Engineer: The target is a putative host cell surface-exposed lipoprotein from Actinomycetes, containing an Ltp-like HTH region domain. Its sequence is: MGRPPPGDVHTLLDDIGAEESEADKVPIEWQNALTKADRYANRQHMSQARLYRQLTSDVGEGFTEEAAQYAIENVNADWNANALVKARNYQERQAMSVDRIYRQLTSEHGEGFTPEQAQYAIDNL

The starting nanobody is: DVQLQASGGGSVQAGGSLRLSCVASQNVISGRIAGWYRQVPGSQRERVALIVGDATIYAGSVEGRFTISRDNAKNSIYLQMNNLKPEDSAVYYCRALNGRSYWGQGTQVTVSS

This is the structural model for those sequences.
Amino acid sequence: MGRPPPGDVHTLLDDIGAEESEADKVPIEWQNALTKADRYANRQHMSQARLYRQLTSDVGEGFTEEAAQYAIENVNADWNANALVKARNYQERQAMSVDRIYRQLTSEHGEGFTPEQAQYAIDNL
Amino acid sequence: DVQLQASGGGSVQAGGSLRLSCVASQNVISGRIAGWYRQVPGSQRERVALIVGDATIYAGSVEGRFTISRDNAKNSIYLQMNNLKPEDSAVYYCRALNGRSYWGQGTQVTVSS
Repeated sequence: MGRPPPGDVHTLLDDIGAEESEADKVPIEWQNALTKADRYANRQHMSQARLYRQLTSDVGEGFTEEAAQYAIENVNADWNANALVKARNYQERQAMSVDRIYRQLTSEHGEGFTPEQAQYAIDNL
Repeated sequence: DVQLQASGGGSVQAGGSLRLSCVASQNVISGRIAGWYRQVPGSQRERVALIVGDATIYAGSVEGRFTISRDNAKNSIYLQMNNLKPEDSAVYYCRALNGRSYWGQGTQVTVSS
């Protein structure tokens, strides 16, 4: 029974902050990094490596590395599924061979997926 | 708290190899973002190599020459540095990100032509 007694909670923010007291400990920069991470991972289907670079790059989002760590650790994403989406796009839209798709998926100048994630994608085309 | 001890630096001629080690006093490396940075006097500390989830990230200047690895049983990360160039001379620092940053004290790498 871990509920705090009434009266230990804060004032007007009790209506909002009681359930979000733990969220008050997360800096807004970290929360914003997570919001962006969700978009990059789930709308643009980025890999973990690409996502981290996008979040921390001065020409990208410019978040601190601590914020990007929080974002990577808390984003709800399926990296295998992202690799598969990218692989299908390369095959269907650019007519790439499976061998070329694998290299594009694993290249740091390409998609940046791990070999395991790229193989999952190839196996499920 | 958490202590990171970096070692393995030294002096080598261009083209040579070195292997850096970083040992954590607690298990803050397994499953976490961790890696290597370097700094020359008067410059900002630059990211060299990171482990991010299942993936690795390298600075373009070291890609293909440096390899980061992790041994969870030893609470350690390593940096294998091959085909070293004078431009790689710097103090190398390991870092673990576990809610905050923990930094090692650094180890000097000096590459002479």

Analyst: Every structure and outcome here is predicted, and none comes from measurement.

Engineer: Numbering each chain sequentially, the first variant changes the binder's CDR2: V to L at position 52 and Y to H at position 58. What happens?

Analyst: V52 rests against target Y52 and I72, and Y58 makes a backbone hydrogen bond to target R53. Predicted binding is improved, so this becomes the incumbent, the design that further mutations build on. Binder L52 lies against target Q48 and Y52, while H58 bonds to target E108 through both backbone and side chain. Leucine's reach or histidine's bonds could explain the gain.

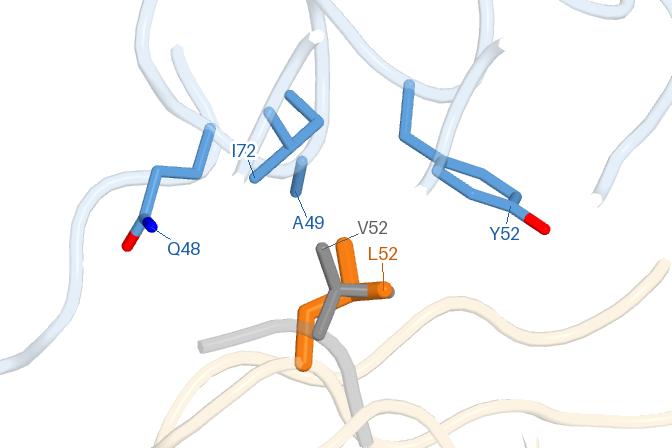
V to L at position 52, with the old side chain gray, the new one orange, and target Q48, A49, Y52 and I72 blue. Here and below, any dashes link polar atoms that lie close in one sampled model; only those that persist from model to model count as bonds in the text.

Engineer: What about I to L at position 33 and G to K at position 53?

Analyst: I33, in CDR1, contacts target Y52 and Q69; G53, in CDR2, has no consistent partner. Predicted binding is weaker, and the incumbent stays. L33 keeps target Y52 but loses Q69, and K53 grazes target Q48. Leucine's different branching may fit this spot less well.

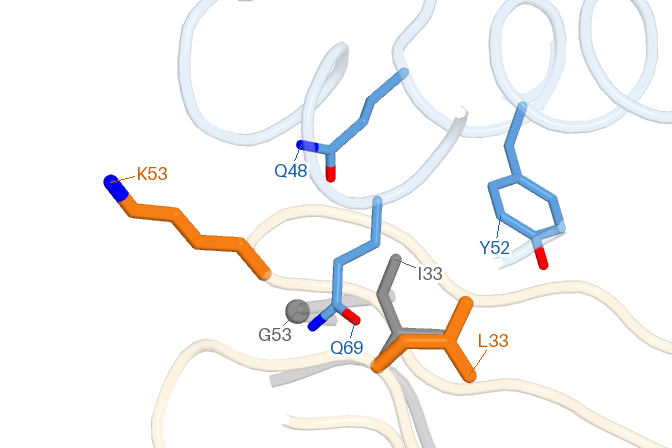
I to L at position 33 and G to K at position 53, with target Q48, Y52 and Q69.

Engineer: And G to K at position 53 with S to E at position 101?

Analyst: G53 has no regular contact, while S101, in CDR3, hydrogen-bonds to target E66. This variant is expected to be a stronger binder, and both mutations are kept. K53 brushes target Q48, I72 and E73, and E101 has no lasting partner. Backbone bonds appear from binder I33 to target Q69, and from binder D54 and A55 to target Q48. Replacing flexible glycine may settle the loop, though the same lysine also appeared in the previous, rejected pair.

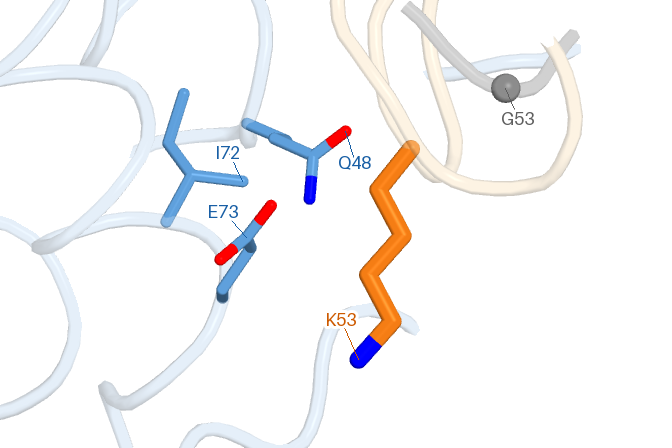
G to K at position 53, with target Q48, I72 and E73.

Engineer: How do K to H at position 53 and A to S at position 55 fare?

Analyst: K53 has those light contacts; A55, also in CDR2, nestles against target Q48 and A49 besides making its backbone bond. Predicted binding is much weaker, so neither is kept. H53 skims the same residues as lysine, but S55 retains only target A49, and binder I33 loses its bond to target Q69. A polar hydroxyl may suit this close fit poorly.

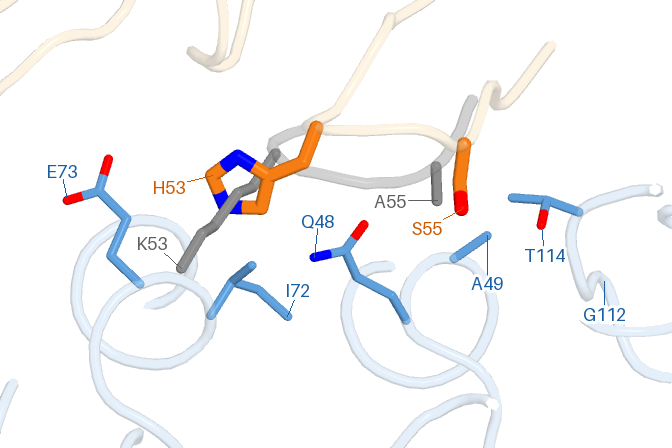
K to H at position 53 and A to S at position 55, with target Q48, A49, I72 and E73.

Engineer: Take L to T at position 50 and L to R at position 52.

Analyst: Both CDR2 leucines lean on target Y52, and L52 also meets target Q48. The predicted effect is strongly negative, and the incumbent stands. No reliable bound arrangement emerges, so I can only infer that polar and charged groups substitute poorly for hydrocarbon around the aromatic ring.

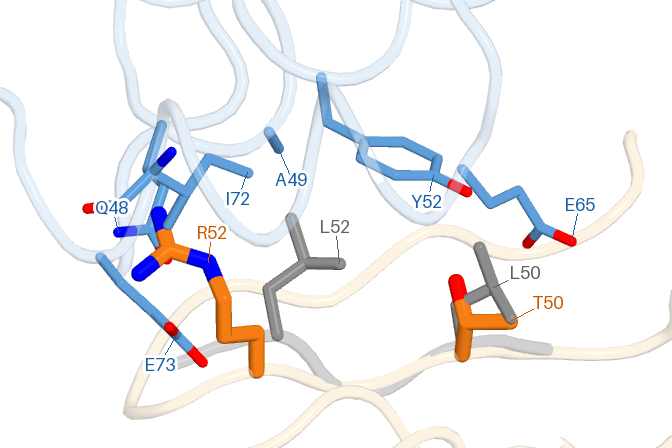
L to T at position 50 and L to R at position 52, overlaid on the incumbent's pose near target Q48, Y52 and I72.

Engineer: What follows from I to P at position 57 and N to L at position 98?

Analyst: I57, in CDR2, covers target A49, Y52 and R53; N98, in CDR3, just reaches target Q69. Predicted binding is greatly reduced, and both are dropped. The binder cannot be placed with confidence. Proline lacks a backbone NH and could distort the strand, but its effect isn't isolated.

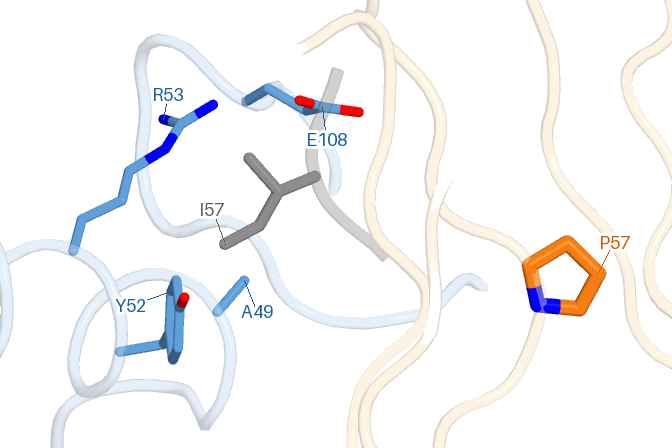
I to P at position 57, overlaid on the incumbent's pose near target A49, Y52 and R53.

Engineer: Consider K to R at position 53 and H to Y at position 58.

Analyst: K53 lightly contacts target Q48, I72 and E73, and H58 hydrogen-bonds to target E108. This is expected to be a far weaker binder, so the incumbent remains. Binder R53 bonds to the backbone of target I72 and E73, but Y58 scarcely meets target E108. Bonds from binder I33 to target Q69 and binder E63 to target H109 also disappear. Those losses probably outweigh the new bonds.

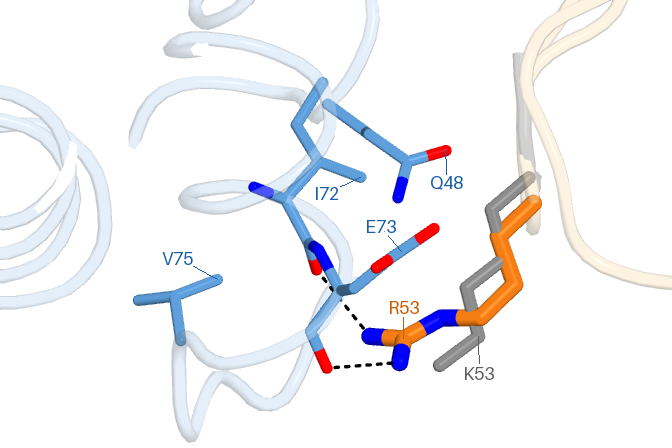
K to R at position 53, with target Q48, I72, E73 and V75.

Engineer: What about R to Y at position 32 and L to I at position 97?

Analyst: R32, in CDR1, forms a salt bridge with target E73 and touches Q69. L97, in CDR3, lies across target E65, E66 and Q69, with a backbone bond to the last. Predicted binding is far weaker, and neither stays. The complex is too uncertain to describe, though removing a positive charge beside this acidic helix is a plausible cause.

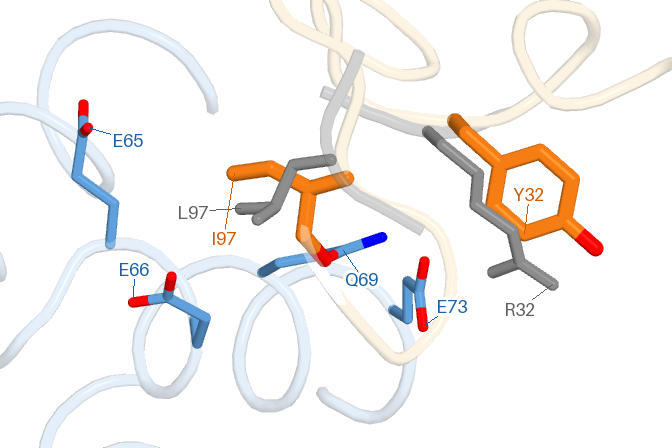
R to Y at position 32 and L to I at position 97, with target E65, E66, Q69 and E73.

Engineer: And I to F at position 29 with D to E at position 54?

Analyst: I29, in CDR1, makes no sustained contact, while D54, in CDR2, has a backbone bond to target Q48. The predicted effect is positive, making this the incumbent. F29 likewise has no regular partner, and E54 keeps the same bond, so the contacts don't explain the gain.

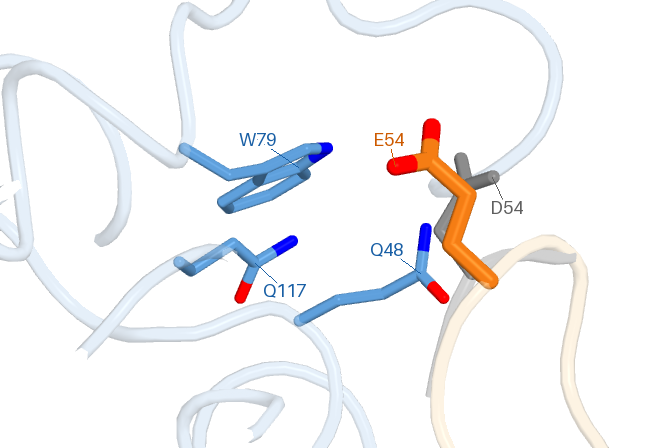
D to E at position 54, with target Q48, W79 and Q117.

Engineer: How about L to I at position 50 and H to Y at position 58?

Analyst: L50 sits against target Y52, and H58 bonds to target E108. Predicted binding is sharply reduced, so the incumbent holds. There is no trustworthy placement to inspect. Both variants restoring tyrosine at 58 fare badly, suggesting that histidine suits target E108 better, although each carries another mutation.

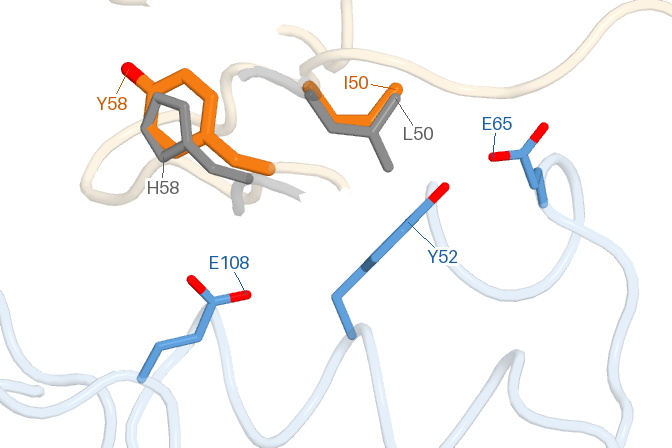
L to I at position 50 and H to Y at position 58, with target Y52, E65 and E108.

Engineer: What do L to V at position 52 and E to D at position 54 do?

Analyst: L52 contacts target Q48 and Y52, and E54 has its backbone bond to target Q48. Predicted binding is much weaker, and both reversions are discarded. V52 keeps only target Y52. D54 still bonds to target Q48, but binder A55 loses its hold on that residue. The shorter side chains may seat the loop differently.

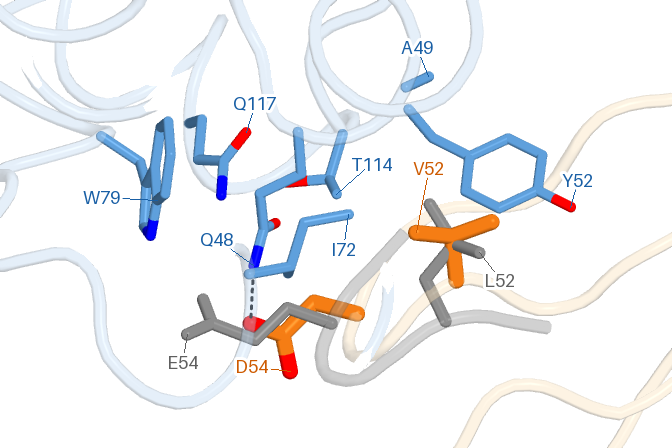
L to V at position 52 and E to D at position 54, with target Q48, Y52, I72 and W79.

Engineer: Suppose we have L to Q at position 52 and I to L at position 57.

Analyst: Both old residues touch target Y52, with L52 also reaching target Q48, and I57 target A49 and R53. The pair has a large negative predicted effect and is set aside. Its binding geometry is unresolved. An amide at 52 or altered branching at 57 could disrupt the hydrophobic cluster.

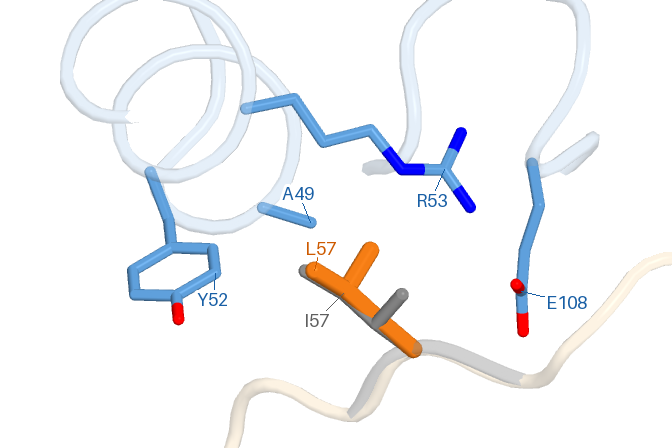
I to L at position 57, overlaid on the incumbent's pose near target A49, Y52 and R53.

Engineer: And L to V at position 50 with L to N at position 52?

Analyst: These leucines share target Y52, and L52 adds target Q48. The variant is expected to be a much weaker binder, so the leucines stay. No dependable complex is predicted. Valine is shorter and asparagine polar, which may leave the target's ring poorly covered.

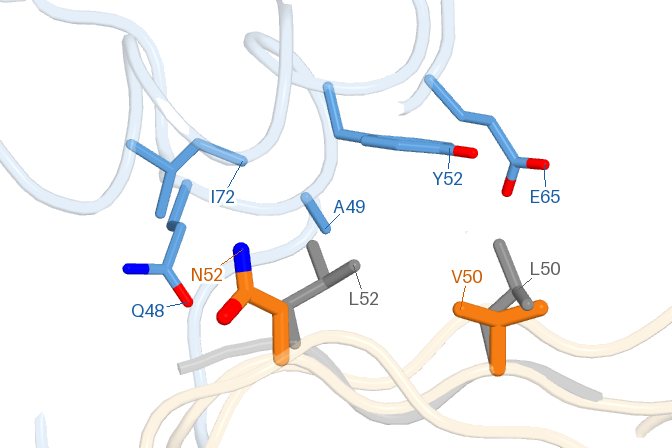
L to V at position 50 and L to N at position 52, overlaid on the incumbent's pose near target Q48, Y52 and E65.

Engineer: What about L to V at position 52 and A to R at position 55?

Analyst: L52 meets target Q48 and Y52; A55 fits against target Q48 and A49, with a backbone bond to the former. Predicted binding is greatly reduced, leaving the incumbent in place. The new contacts can't be assigned reliably. Arginine may be too bulky here, and valine may lose reach.

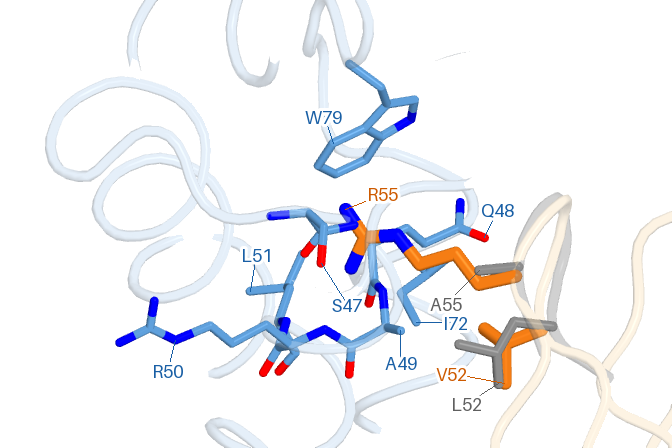
L to V at position 52 and A to R at position 55, overlaid on the incumbent's pose near target Q48, A49 and W79.

Engineer: How do G to S at position 31 and T to Y at position 56 compare?

Analyst: G31, in CDR1, grazes target E73, and T56, in CDR2, skims target A49 and E108. The predicted effect is negative, so neither is adopted. S31 still grazes target E73, Y56 reaches target T114 and P115, and binder K53 and E54 gain contacts with target E73 and W79, respectively. These additions leave the decline unexplained.

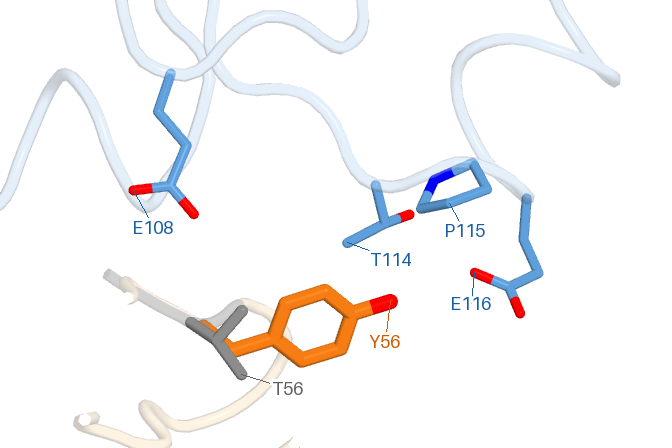
T to Y at position 56, with target E108, T114, P115 and E116.

Engineer: Take L to I at position 52 and N to Y at position 98.

Analyst: L52 rests on target Q48 and Y52, and N98 brushes target Q69. Predicted binding is weaker, and the incumbent stays. I52 keeps target Y52 but trades Q48 for I72, while Y98 finds no stable partner. Binder E54 gains a bond to target Q48, but A55 stops packing there. Isoleucine, branched near the backbone like valine, may support that packing less well.

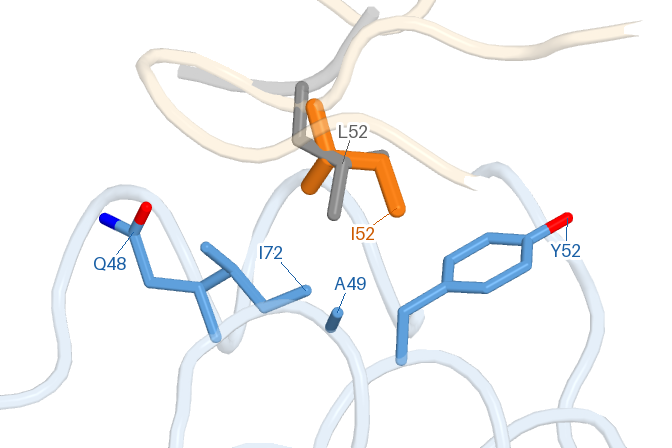
L to I at position 52, with target Q48, A49, Y52 and I72.

Engineer: What happens with L to R at position 52 and K to L at position 53?

Analyst: L52 contacts target Q48 and Y52, while K53 lightly meets target Q48, I72 and E73. Predicted binding is far weaker, and neither is retained. The binder has no convincing placement. Both variants with arginine at 52 behave this way, perhaps because a long, charged side chain is hard to bury there.

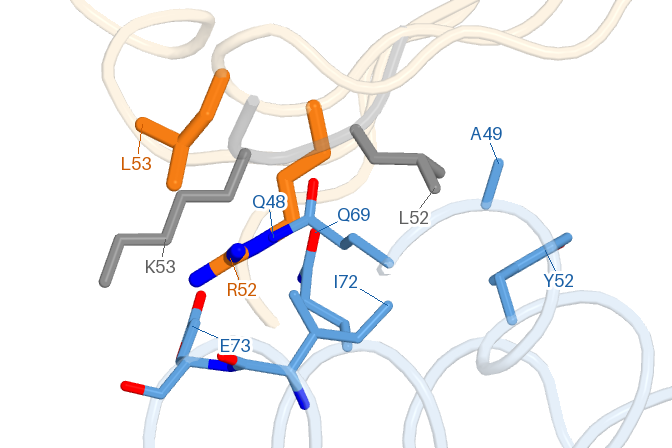
L to R at position 52 and K to L at position 53, overlaid on the incumbent's pose near target Q48, Y52, I72 and E73.

Engineer: Which design comes out best overall?

Analyst: The incumbent carrying F29, L52, K53, E54, H58 and E101. It is expected to be a far stronger binder than the start, with a confidently predicted interface. Its sequence is: DVQLQASGGGSVQAGGSLRLSCVASQNVFSGRIAGWYRQVPGSQRERVALILKEATIHAGSVEGRFTISRDNAKNSIYLQMNNLKPEDSAVYYCRALNGREYWGQGTQVTVSS

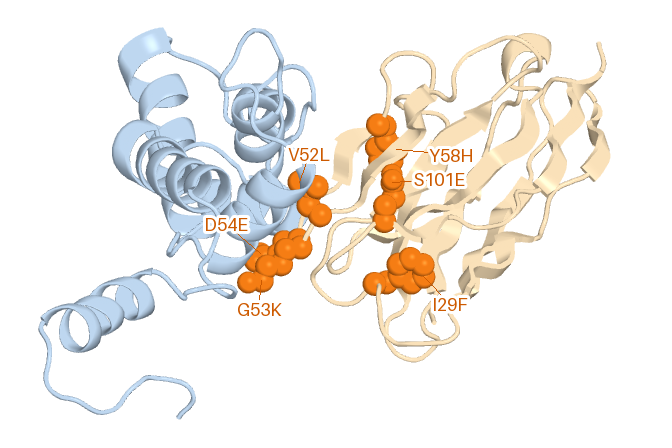
The whole final complex, with the target pale blue, the binder pale orange and side chains that differ from the start as orange spheres.

Engineer: What does this target want from a binder?

Analyst: The predictions favor a hydrophobic cluster of binder I33, L50, L52 and I57 around target Y52. They favor a small alanine at 55, backbone bonds from 54 and 55 to target Q48, and histidine at 58 bonding to target E108. Along the acidic helix, positively charged binder R32 and R95 pair with target E73 and E65, while binder L97 lies across target E65, E66 and Q69.

Because the mutations come in pairs, individual preferences remain inferences. Still, the predictions argue against polar or charged residues in the cluster, proline at 57, larger side chains at 55 and tyrosine at 58. Even swaps between leucine and isoleucine deserve caution, since shape appears to matter alongside hydrophobicity.